Client: The target is an invasion associated locus B family protein from Pseudomonadota: MKNKFIIATIITILVGSPTMAKTYSTNRVDSKQDWSIFVENNPSQCWIVSAPSKTKATRNGKTVDVKRSEIQLFALFEPAQKVYGQISFTGGYPFKQGSTVRVSVGASEHILSQTDGEWAWPKDIKKNEELIKSLKRGVKALVFGTSKKGTRTQDTFSLLGFSAALEEAQKRCGT

The starting nanobody, numbered sequentially along its chain, is: DVQLVESGGGLVQPGGSLRLSCAASESISNIAFLAWYRQGPGEQRELVAVISFNGRATYADSVKGRFTISRDNAKNMVYLLMSNLRPEDTAVYYCNRRSQGPWGQGTQVTVSS

Predicted starting complex, target first:
């Protein structure tokens, strides 16, 4: 099975071929510009995801070169858990205890105040909805985190295709 | 790619229990979803259970109340505890990141009377 993407995205290139003995999920459905869309059934679950177009790490105001595992920004739909479009960020490193992750979209600022290990997400549904509104209106999102070691990171995500991808995931896994 | 290796399969009687293990070659801490799948004779591979990065677990209807998925990020392990096993649970079981990556060889579970 070969996934077709009208507009190339980083994630869709990862799908190889020799599938049949086997195979990636047959429920991968699409991408919208820089956002990939995944749909799984029984149980129903959807997500959209992008990788950063640019990354930067600094320590004491100086650029440093650090190894990070995968860096991804998600919107998650888990209907059985009543989760609809939860924004979730993994920075590829453990966040500093007690720190938060900041998201800038144009002039708008948002806080992912829930941090646990390598993951961050908004405090509640209201904060999540405020962030989604900004992401739907923006072109880029800048995501700022702090590691346990005090390294600060800035990751840039393209928002080209975010609205379209979110709407498709909502259609398939939302109410 | 993270390599995921399944183990713990075997022959078990109906009503019995078995715990499957999935060992990861690298950290699983930043993986959003990990899942167990199974493929019975002549059947397509099907999703059995999925667990999110923060421990939310969701199950196929056929296994709800009988199977429990868990993840141990410190040990890079995913588990499937299977209880009250039935003949229709006979399959090769696979662990994967929601079908995003290479499949392992799986582990055979056989439930026989």
């Amino acid at each position: 099975m070969k996934n077709k993407f009208i507009i190339a995205t980083i994630i869709t290139i990862l799908v190889g071929s020799p599938t049949m003995a086997k195979t990636y999920s047959t429920n991968r459905v699409d991408s919208k510009q820089d956002w990939s869309i995944f749909v799984e059934n029984n149980p129903s679950q959807c997500w959209i995801v992008s990788a950063p177009s640019k990354t930067k790490a600094t320590r004491n105001g100086k650029t440093v070169d650090v190894k990070r595992s995968e860096i991804q920004l998600f919107a998650l739909f888990e209907p059985a858990q009543k989760v609809y479009g939860q924004i979730s960020f993994t920075g590829g490193y453990p966040f500093k205890q007690g720190s938060t992750v900041r998201v800038s979209v144009g002039a708008s600022e948002h806080i992912l105040s829930q941090t646990d290990g390598e993951w961050a997400w908004p405090k509640d549904i209201k904060k999540n909805e405020e962030l989604i509104k900004s992401l739907k209106r923006g072109v880029k999102a800048l995501v700022f985190g702090t590691s346990k070691k005090g390294t600060r990171t800035q990751d840039t995500f393209s928002l080209l295709g975010f609205s379209a991808a979110l709407e498709e995931a909502q259609k398939r896994c939302g109410t | 790619d993270v390599q995921l290796v399944e183990s713990g399969g075997g022959l078990v009687q109906p009503g019995g229990s078995l715990r499957l293990s999935c060992a990861a070659s690298e950290s699983i801490s930043n993986i959003a979803f990990l899942a167990w799948y199974r493929q019975g004779p002549g059947e397509q591979r099907e999703l059995v259970a999925v667990i999110s990065f923060n421990g939310r677990a969701t199950y196929a209807d056929s296994v709800k109340g009988r199977f429990t998925i868990s993840r141990d990020n410190a040990k890079n392990m995913v588990y499937l505890l299977m209880s009250n096993l039935r003949p229709e649970d006979t399959a090769v079981y696979y662990c994967n990141r929601r079908s995003q990556g290479p499949w392992g060889q799986g582990t055979q579970v056989t439930v026989s009377s």

Consultant: Every structure and binding outcome here is computed rather than measured.

Client: The first replacement is T58W, in CDR2. The binder's Thr58 rests against target Pro43 and hydrogen-bonds to Gln81. Is predicted binding stronger or weaker?

Consultant: Weaker. Trp58 touches target Asn42 and Pro43 but loses the hydrogen bond, and binder Leu47, Arg98 and Gln100 give up some packing. The bulky ring probably unsettles a spot suited to a small hydroxyl side chain.

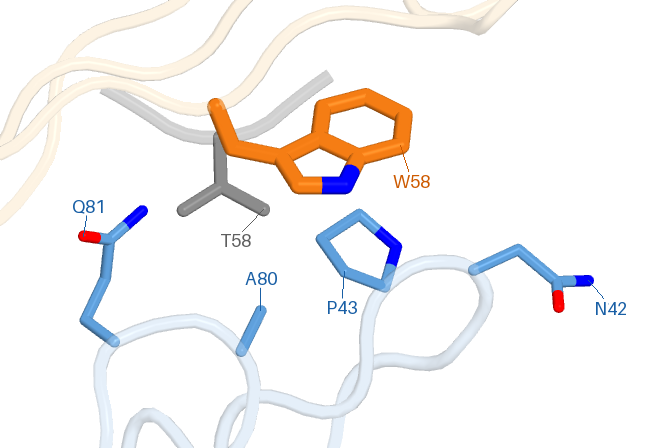
T58W near target Asn42, Pro43 and Gln81, with the old side chain gray, the new one orange and target residues blue. Here and below, any dashes link polar atoms that lie close in one sampled model; some don't hold up in repeat predictions, and the text doesn't count them.

Client: Take F33T with F53R. In CDR1, Phe33 lies against target Gln45, Trp47, Leu76 and Glu78; in CDR2, Phe53 meets target Leu76, Ser88, Trp119 and Trp121. Does the pair raise, lower or preserve predicted binding?

Consultant: It lowers it sharply, leaving no reliable placement for the nanobody. Removing both rings from a largely hydrophobic surface is the likely cause, though their shares can't be separated.

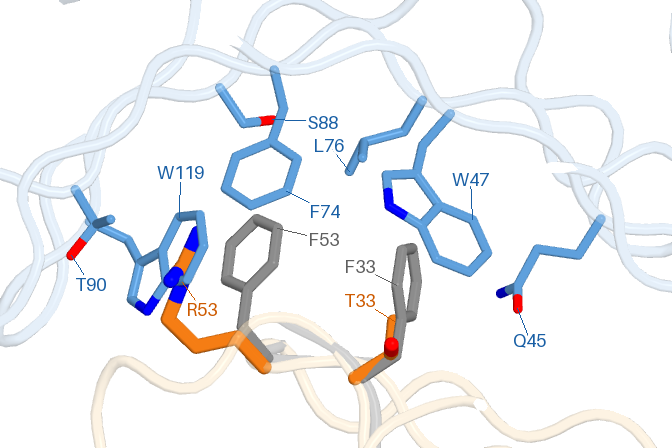
F33T and F53R overlaid on the earlier pose, with target Trp47, Leu76 and Trp119.

Client: Now F53N with R56H. Phe53 contacts the target's Trp119 and Trp121, while CDR2's Arg56 forms a salt bridge with target Glu78 and touches Gln81 and Val83. What outcome would you anticipate?

Consultant: A steep predicted decline, with no trustworthy pose. Asparagine offers little hydrophobic surface, and histidine is shorter than arginine and mostly uncharged, so either could be responsible.

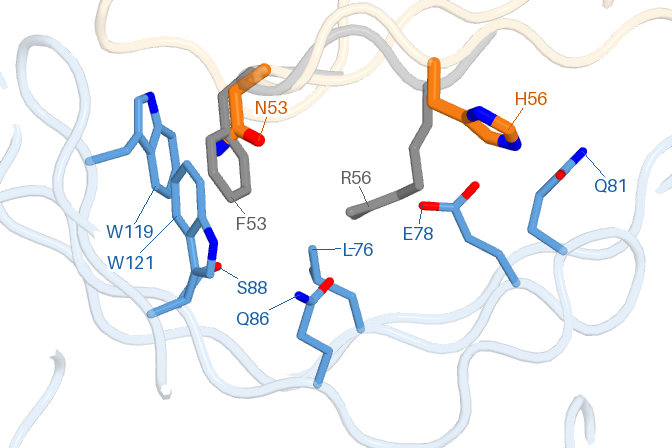
F53N and R56H beside target Glu78, Gln81, Trp119 and Trp121.

Client: Is F33I alone, changing the ring beside target Trp47 and Leu76, a predicted upgrade or downgrade?

Consultant: A major downgrade, and the binder's position becomes uncertain. Isoleucine is hydrophobic too, so the site seems to need the reach and flat face of an aromatic ring.

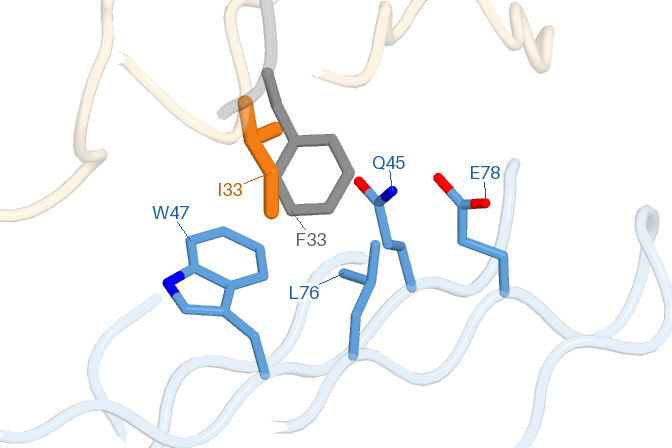
F33I with target Gln45, Trp47, Leu76 and Glu78.

Client: Consider F33Y with S99G. Phe33's contacts include target Glu78, while Ser99, in CDR3, only grazes target Tyr24, Ser25 and Glu40. Does this cost any predicted binding?

Consultant: No, it gains, and this mutant becomes the current lead. Tyr33 keeps the ring's packing and adds a hydrogen bond to target Glu78; Gly99 stays peripheral. Binder Asn30 now touches target Ser69, and Arg98 bonds to target Pro43's backbone, though Gln100 eases off target Phe38. The hydroxyl is a plausible contributor, but this pair can't establish that.

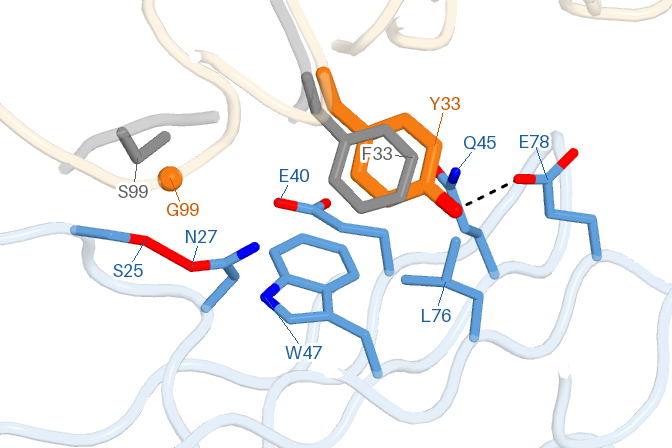
F33Y and S99G with target Ser25, Asn27, Trp47 and Glu78.

Client: On that lead, try S29L. CDR1's Ser29 touches target Glu118, and its backbone hydrogen-bonds to Trp119. Stronger or weaker in the prediction?

Consultant: Much weaker. Leu29 keeps both interactions, while binder Thr58 loses its bond to target Gln81. The local contacts don't explain a drop this large.

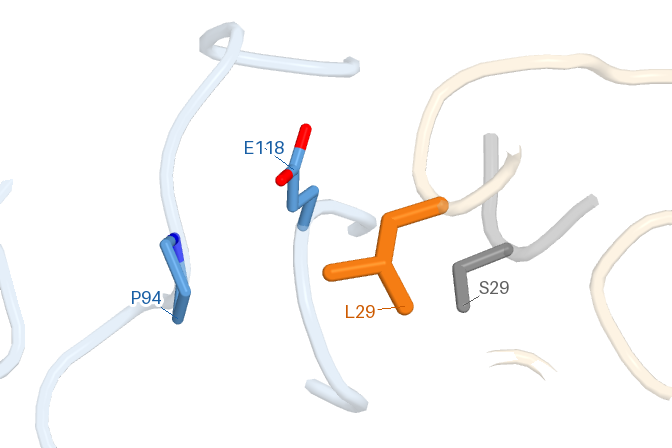
S29L beside target Pro94 and Glu118.

Client: How about S29Y with Q100E? Ser29 sits by target Glu118 and Trp119, and CDR3's Gln100 now just brushes target Phe38. Is modelled binding raised, lowered or preserved?

Consultant: Greatly lowered, and no dependable complex emerges. Tyrosine may be too large here, and the added negative charge may suit this acidic target surface poorly. Neither effect is isolated.

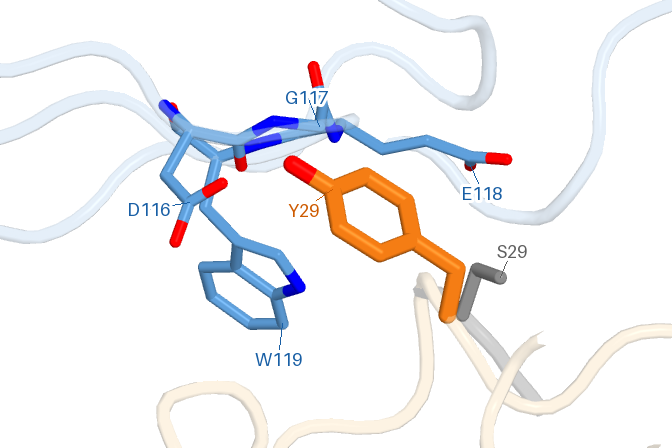
S29Y superimposed on the earlier pose, with target Asp116, Glu118 and Trp119.

Client: What would you expect from S29V alone, at that same contact with target Glu118 and Trp119?

Consultant: A large decline in predicted binding, again without a credible pose. Together with leucine, this suggests the position tolerates extra hydrophobic bulk poorly.

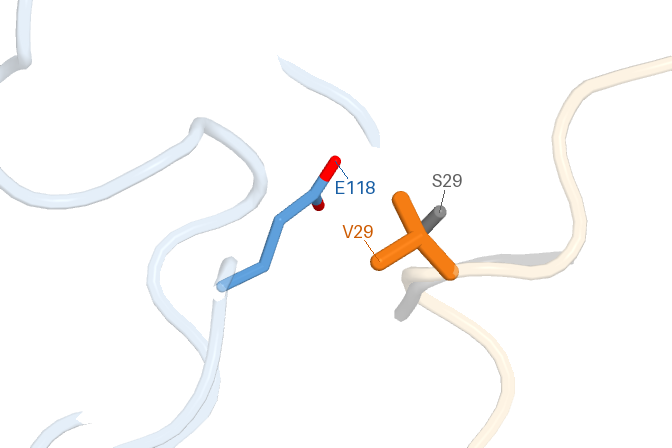
S29V overlaid on the earlier pose, next to target Glu118.

Client: F53L changes the ring lying among target Leu76, Ser88, Trp119 and Trp121. Upgrade or downgrade, as computed?

Consultant: A severe downgrade, with the binding mode left unresolved. Leucine remains nonpolar but probably can't match the broad contact a ring makes with the tryptophans.

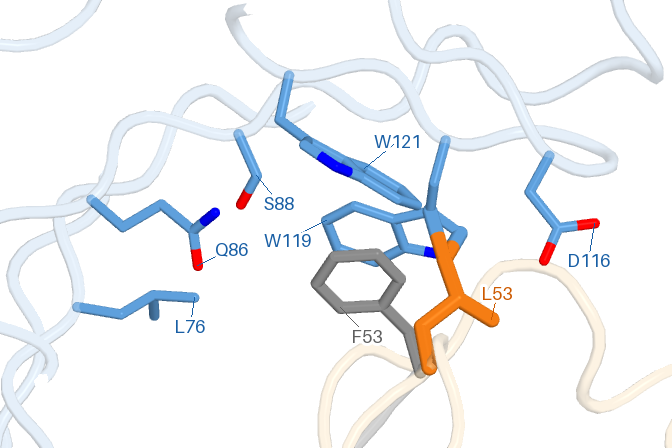
F53L with target Leu76, Ser88, Trp119 and Trp121.

Client: Y33F keeps Gly99 but removes the hydroxyl that bonds to target Glu78. Is there a predicted cost?

Consultant: Yes, binding is lost relative to the current lead. Phe33 packs against the same residues, but the hydrogen bond disappears, as does binder Asn30's contact with target Ser69. This isolates the hydroxyl's benefit, which likely comes from pairing with the carboxylate. Tyr33 stays.

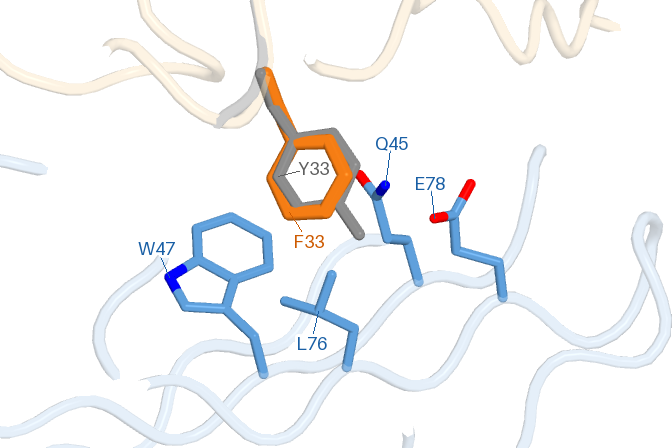
Y33F with target Gln45, Trp47, Leu76 and Glu78.

Client: Next is F53D with T58N. Phe53 leans on the target's tryptophans, and Thr58 contacts target Pro43 and Gln81. Is the mutant predicted to be stronger or weaker?

Consultant: Far weaker, with no convincing pose. A carboxylate in a hydrophobic patch would be costly to strip of water, although Asn58 may share the blame.

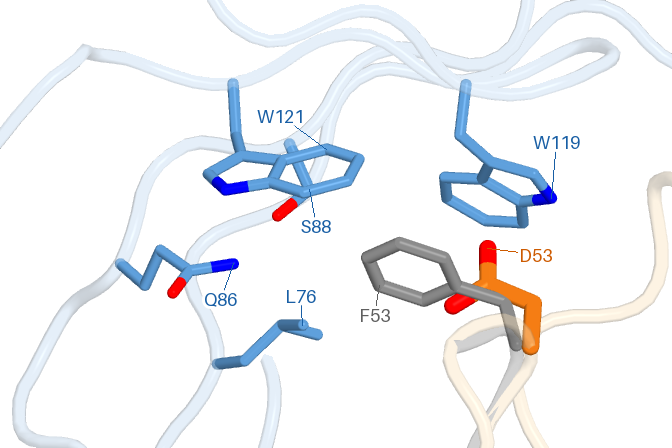
F53D superimposed on the earlier pose, with target Leu76, Trp119 and Trp121.

Client: Take N30K with R56S. CDR1's Asn30 touches target Ser69 and hydrogen-bonds to Glu70's backbone; Arg56 pairs with target Glu78. Do they raise, lower or preserve computed binding?

Consultant: They lower it substantially, and the nanobody can't be placed with confidence. Serine can't form the salt bridge, and lysine may be too long for the backbone bond. Either could matter.

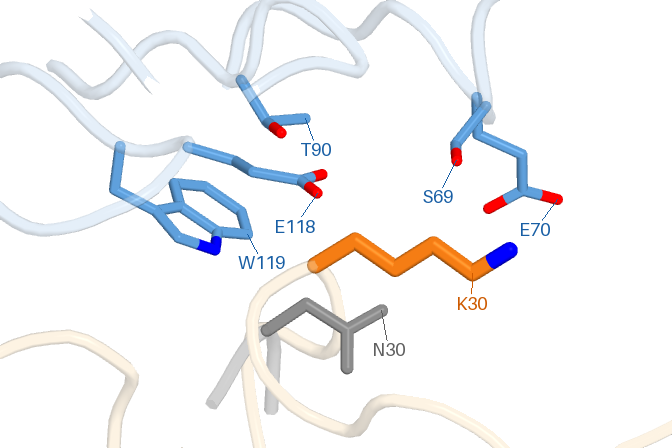
N30K near target Ser69, Glu70, Glu118 and Trp119.

Client: And N30G alone, removing the side chain by target Ser69 and Glu70? What do you anticipate?

Consultant: A large predicted decline. Gly30 loses those contacts and only skims target Thr90, Glu118 and Trp119. Binder Leu47 and Arg98 find new partners, but Ser29's packing and hydrogen bonds from Thr58 and Arg98 go. Asparagine's amide probably helps position CDR1.

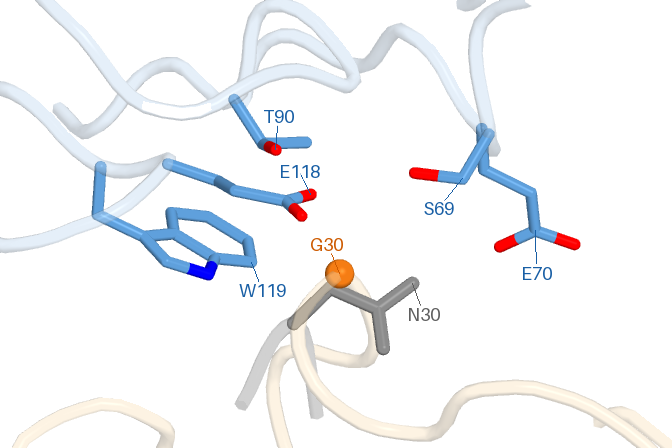
N30G with target Ser69, Glu70, Thr90, Glu118 and Trp119.

Client: Now R98N, in CDR3. Arg98 lies against target Glu40, Gln45 and Trp47, makes a salt bridge with Glu40, and hydrogen-bonds to Gln45 and Pro43's backbone. A predicted upgrade or downgrade?

Consultant: An upgrade, so it becomes the current lead. Asn98 touches target Trp47 and makes a backbone hydrogen bond with Asn27. Binder framework residues Tyr37 and Leu47 now pack against target Glu40, with Tyr37 also hydrogen-bonding to it, while Asn30 leaves target Ser69. The shorter side chain seems to let the framework approach, outweighing the lost salt bridge.

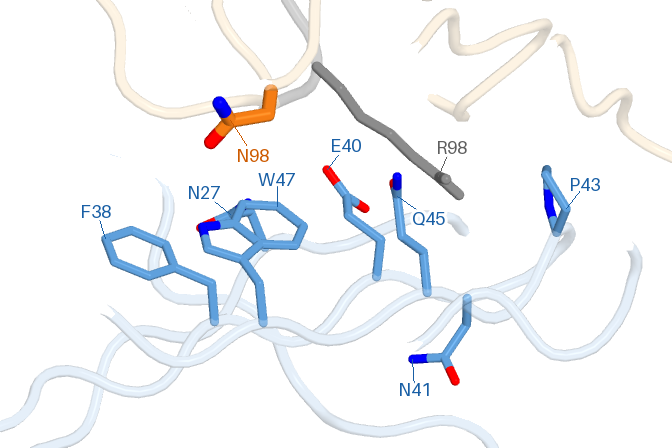
R98N with target Asn27, Glu40, Pro43, Gln45 and Trp47.

Client: In this lead, Gln100 rests against target Phe38. Does Q100Y cost anything in predicted binding?

Consultant: Yes, some binding is lost. Tyr100 still touches Phe38 and gains no new partner. The contacts offer no clear reason for the decline.

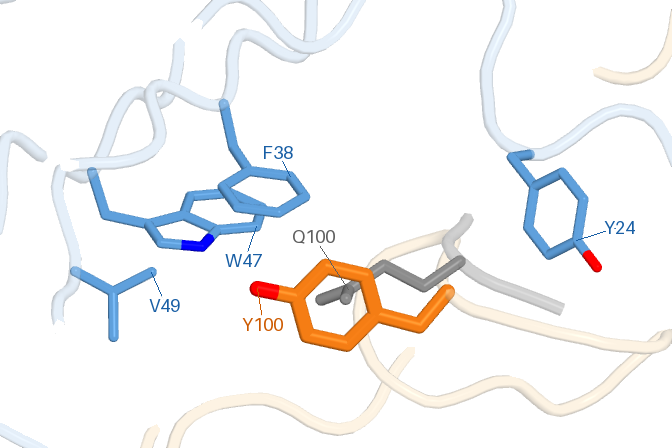
Q100Y near target Tyr24, Phe38, Trp47 and Val49.

Client: Try S29D, where Ser29's remaining contact is its backbone bond to target Trp119. Is modelled binding stronger or weaker?

Consultant: Much weaker. The pose shifts, Asp29 has no stable target contact, and binder Asn98 loses its bond to target Asn27. Repulsion from target Glu118 may contribute, but neutral replacements also fared badly, suggesting a general need for a small side chain.

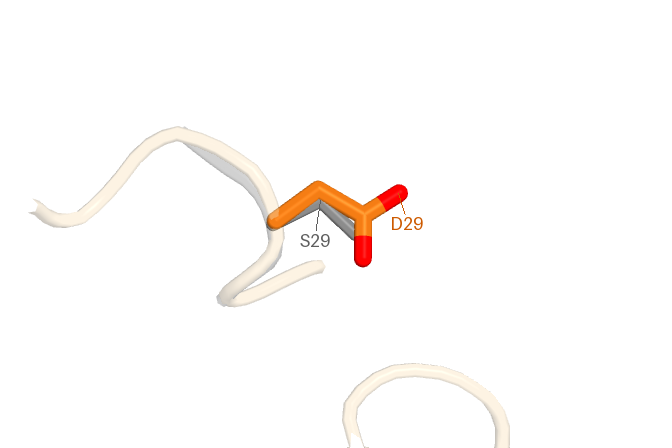
S29D, with the earlier binder overlaid on the new pose and no target residue near enough to draw.

Client: N30R replaces the amide that bonds to target Glu70's backbone. Does it raise, lower or preserve predicted binding?

Consultant: It lowers it considerably. Arg30 touches target Ser69 and Glu70 and forms a salt bridge with Glu70, but the backbone bond goes, and binder Leu47 leaves target Glu40. As with glycine, losing asparagine's particular fit seems costly, and a charge pair doesn't compensate.

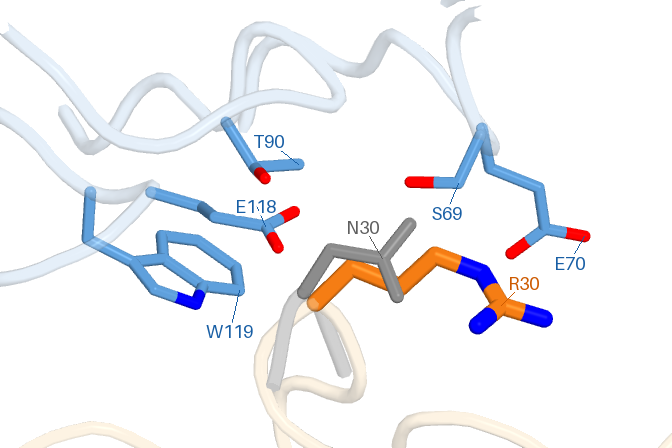
N30R with target Ser69, Glu70, Glu118 and Trp119.

Client: What would you anticipate for N54I with R56E? CDR2's Asn54 hardly reaches target Trp121, while Arg56 pairs with target Glu78 and touches Gln81 and Val83.

Consultant: A steep predicted decline, without a reliable pose. Glu56 would face another negative charge at Glu78, a plausible cause, though Ile54's effect can't be separated out.

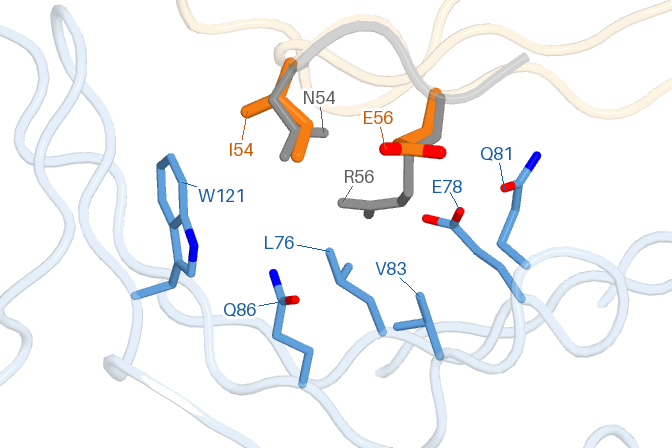
N54I and R56E overlaid on the earlier pose, with target Glu78, Gln81, Val83 and Trp121.

Client: Which design comes out best overall?

Consultant: The mutant carrying F33Y, R98N and S99G. Its modelled interface is confident, and its predicted binding is far better than the starting nanobody's.

Its sequence is: DVQLVESGGGLVQPGGSLRLSCAASESISNIAYLAWYRQGPGEQRELVAVISFNGRATYADSVKGRFTISRDNAKNMVYLLMSNLRPEDTAVYYCNRNGQGPWGQGTQVTVSS

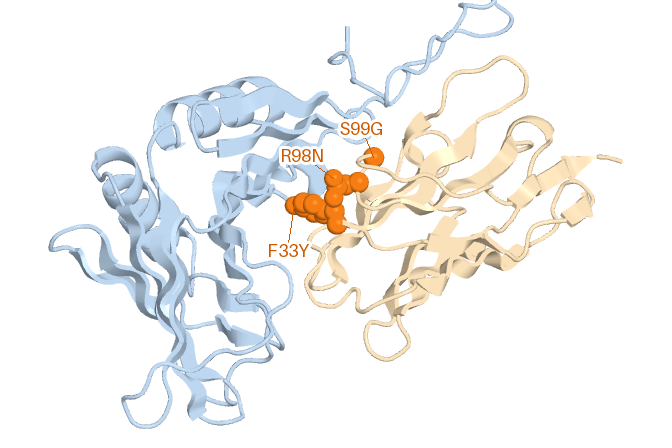
The final complex, with the target pale blue, the binder pale orange and side chains that differ from the start as orange spheres.

Client: So what does this target want from a binder?

Consultant: The predictions favor aromatic rings against its strands: binder Tyr33 over target Trp47 and Leu76, with its hydroxyl reaching Glu78, and binder Phe53 against target Trp119 and Trp121. Aliphatic substitutes fare badly at both.

Around the rings, they favor the binder's small Ser29, Asn30 for target Glu70's backbone, and Thr58 for target Gln81. Binder Arg56 and Arg97 complement target Glu78 and Glu70, although Arg56 changed only in pairs and Arg97 never did. At binder position 98, asparagine is preferred to arginine, apparently letting framework Tyr37 and Leu47 reach target Glu40. Gly99's own contribution is unknown.

They argue against removing either ring, enlarging binder positions 29, 58 or 100, and assuming that a salt bridge always helps: here, fit appears to matter more than an extra charge pair.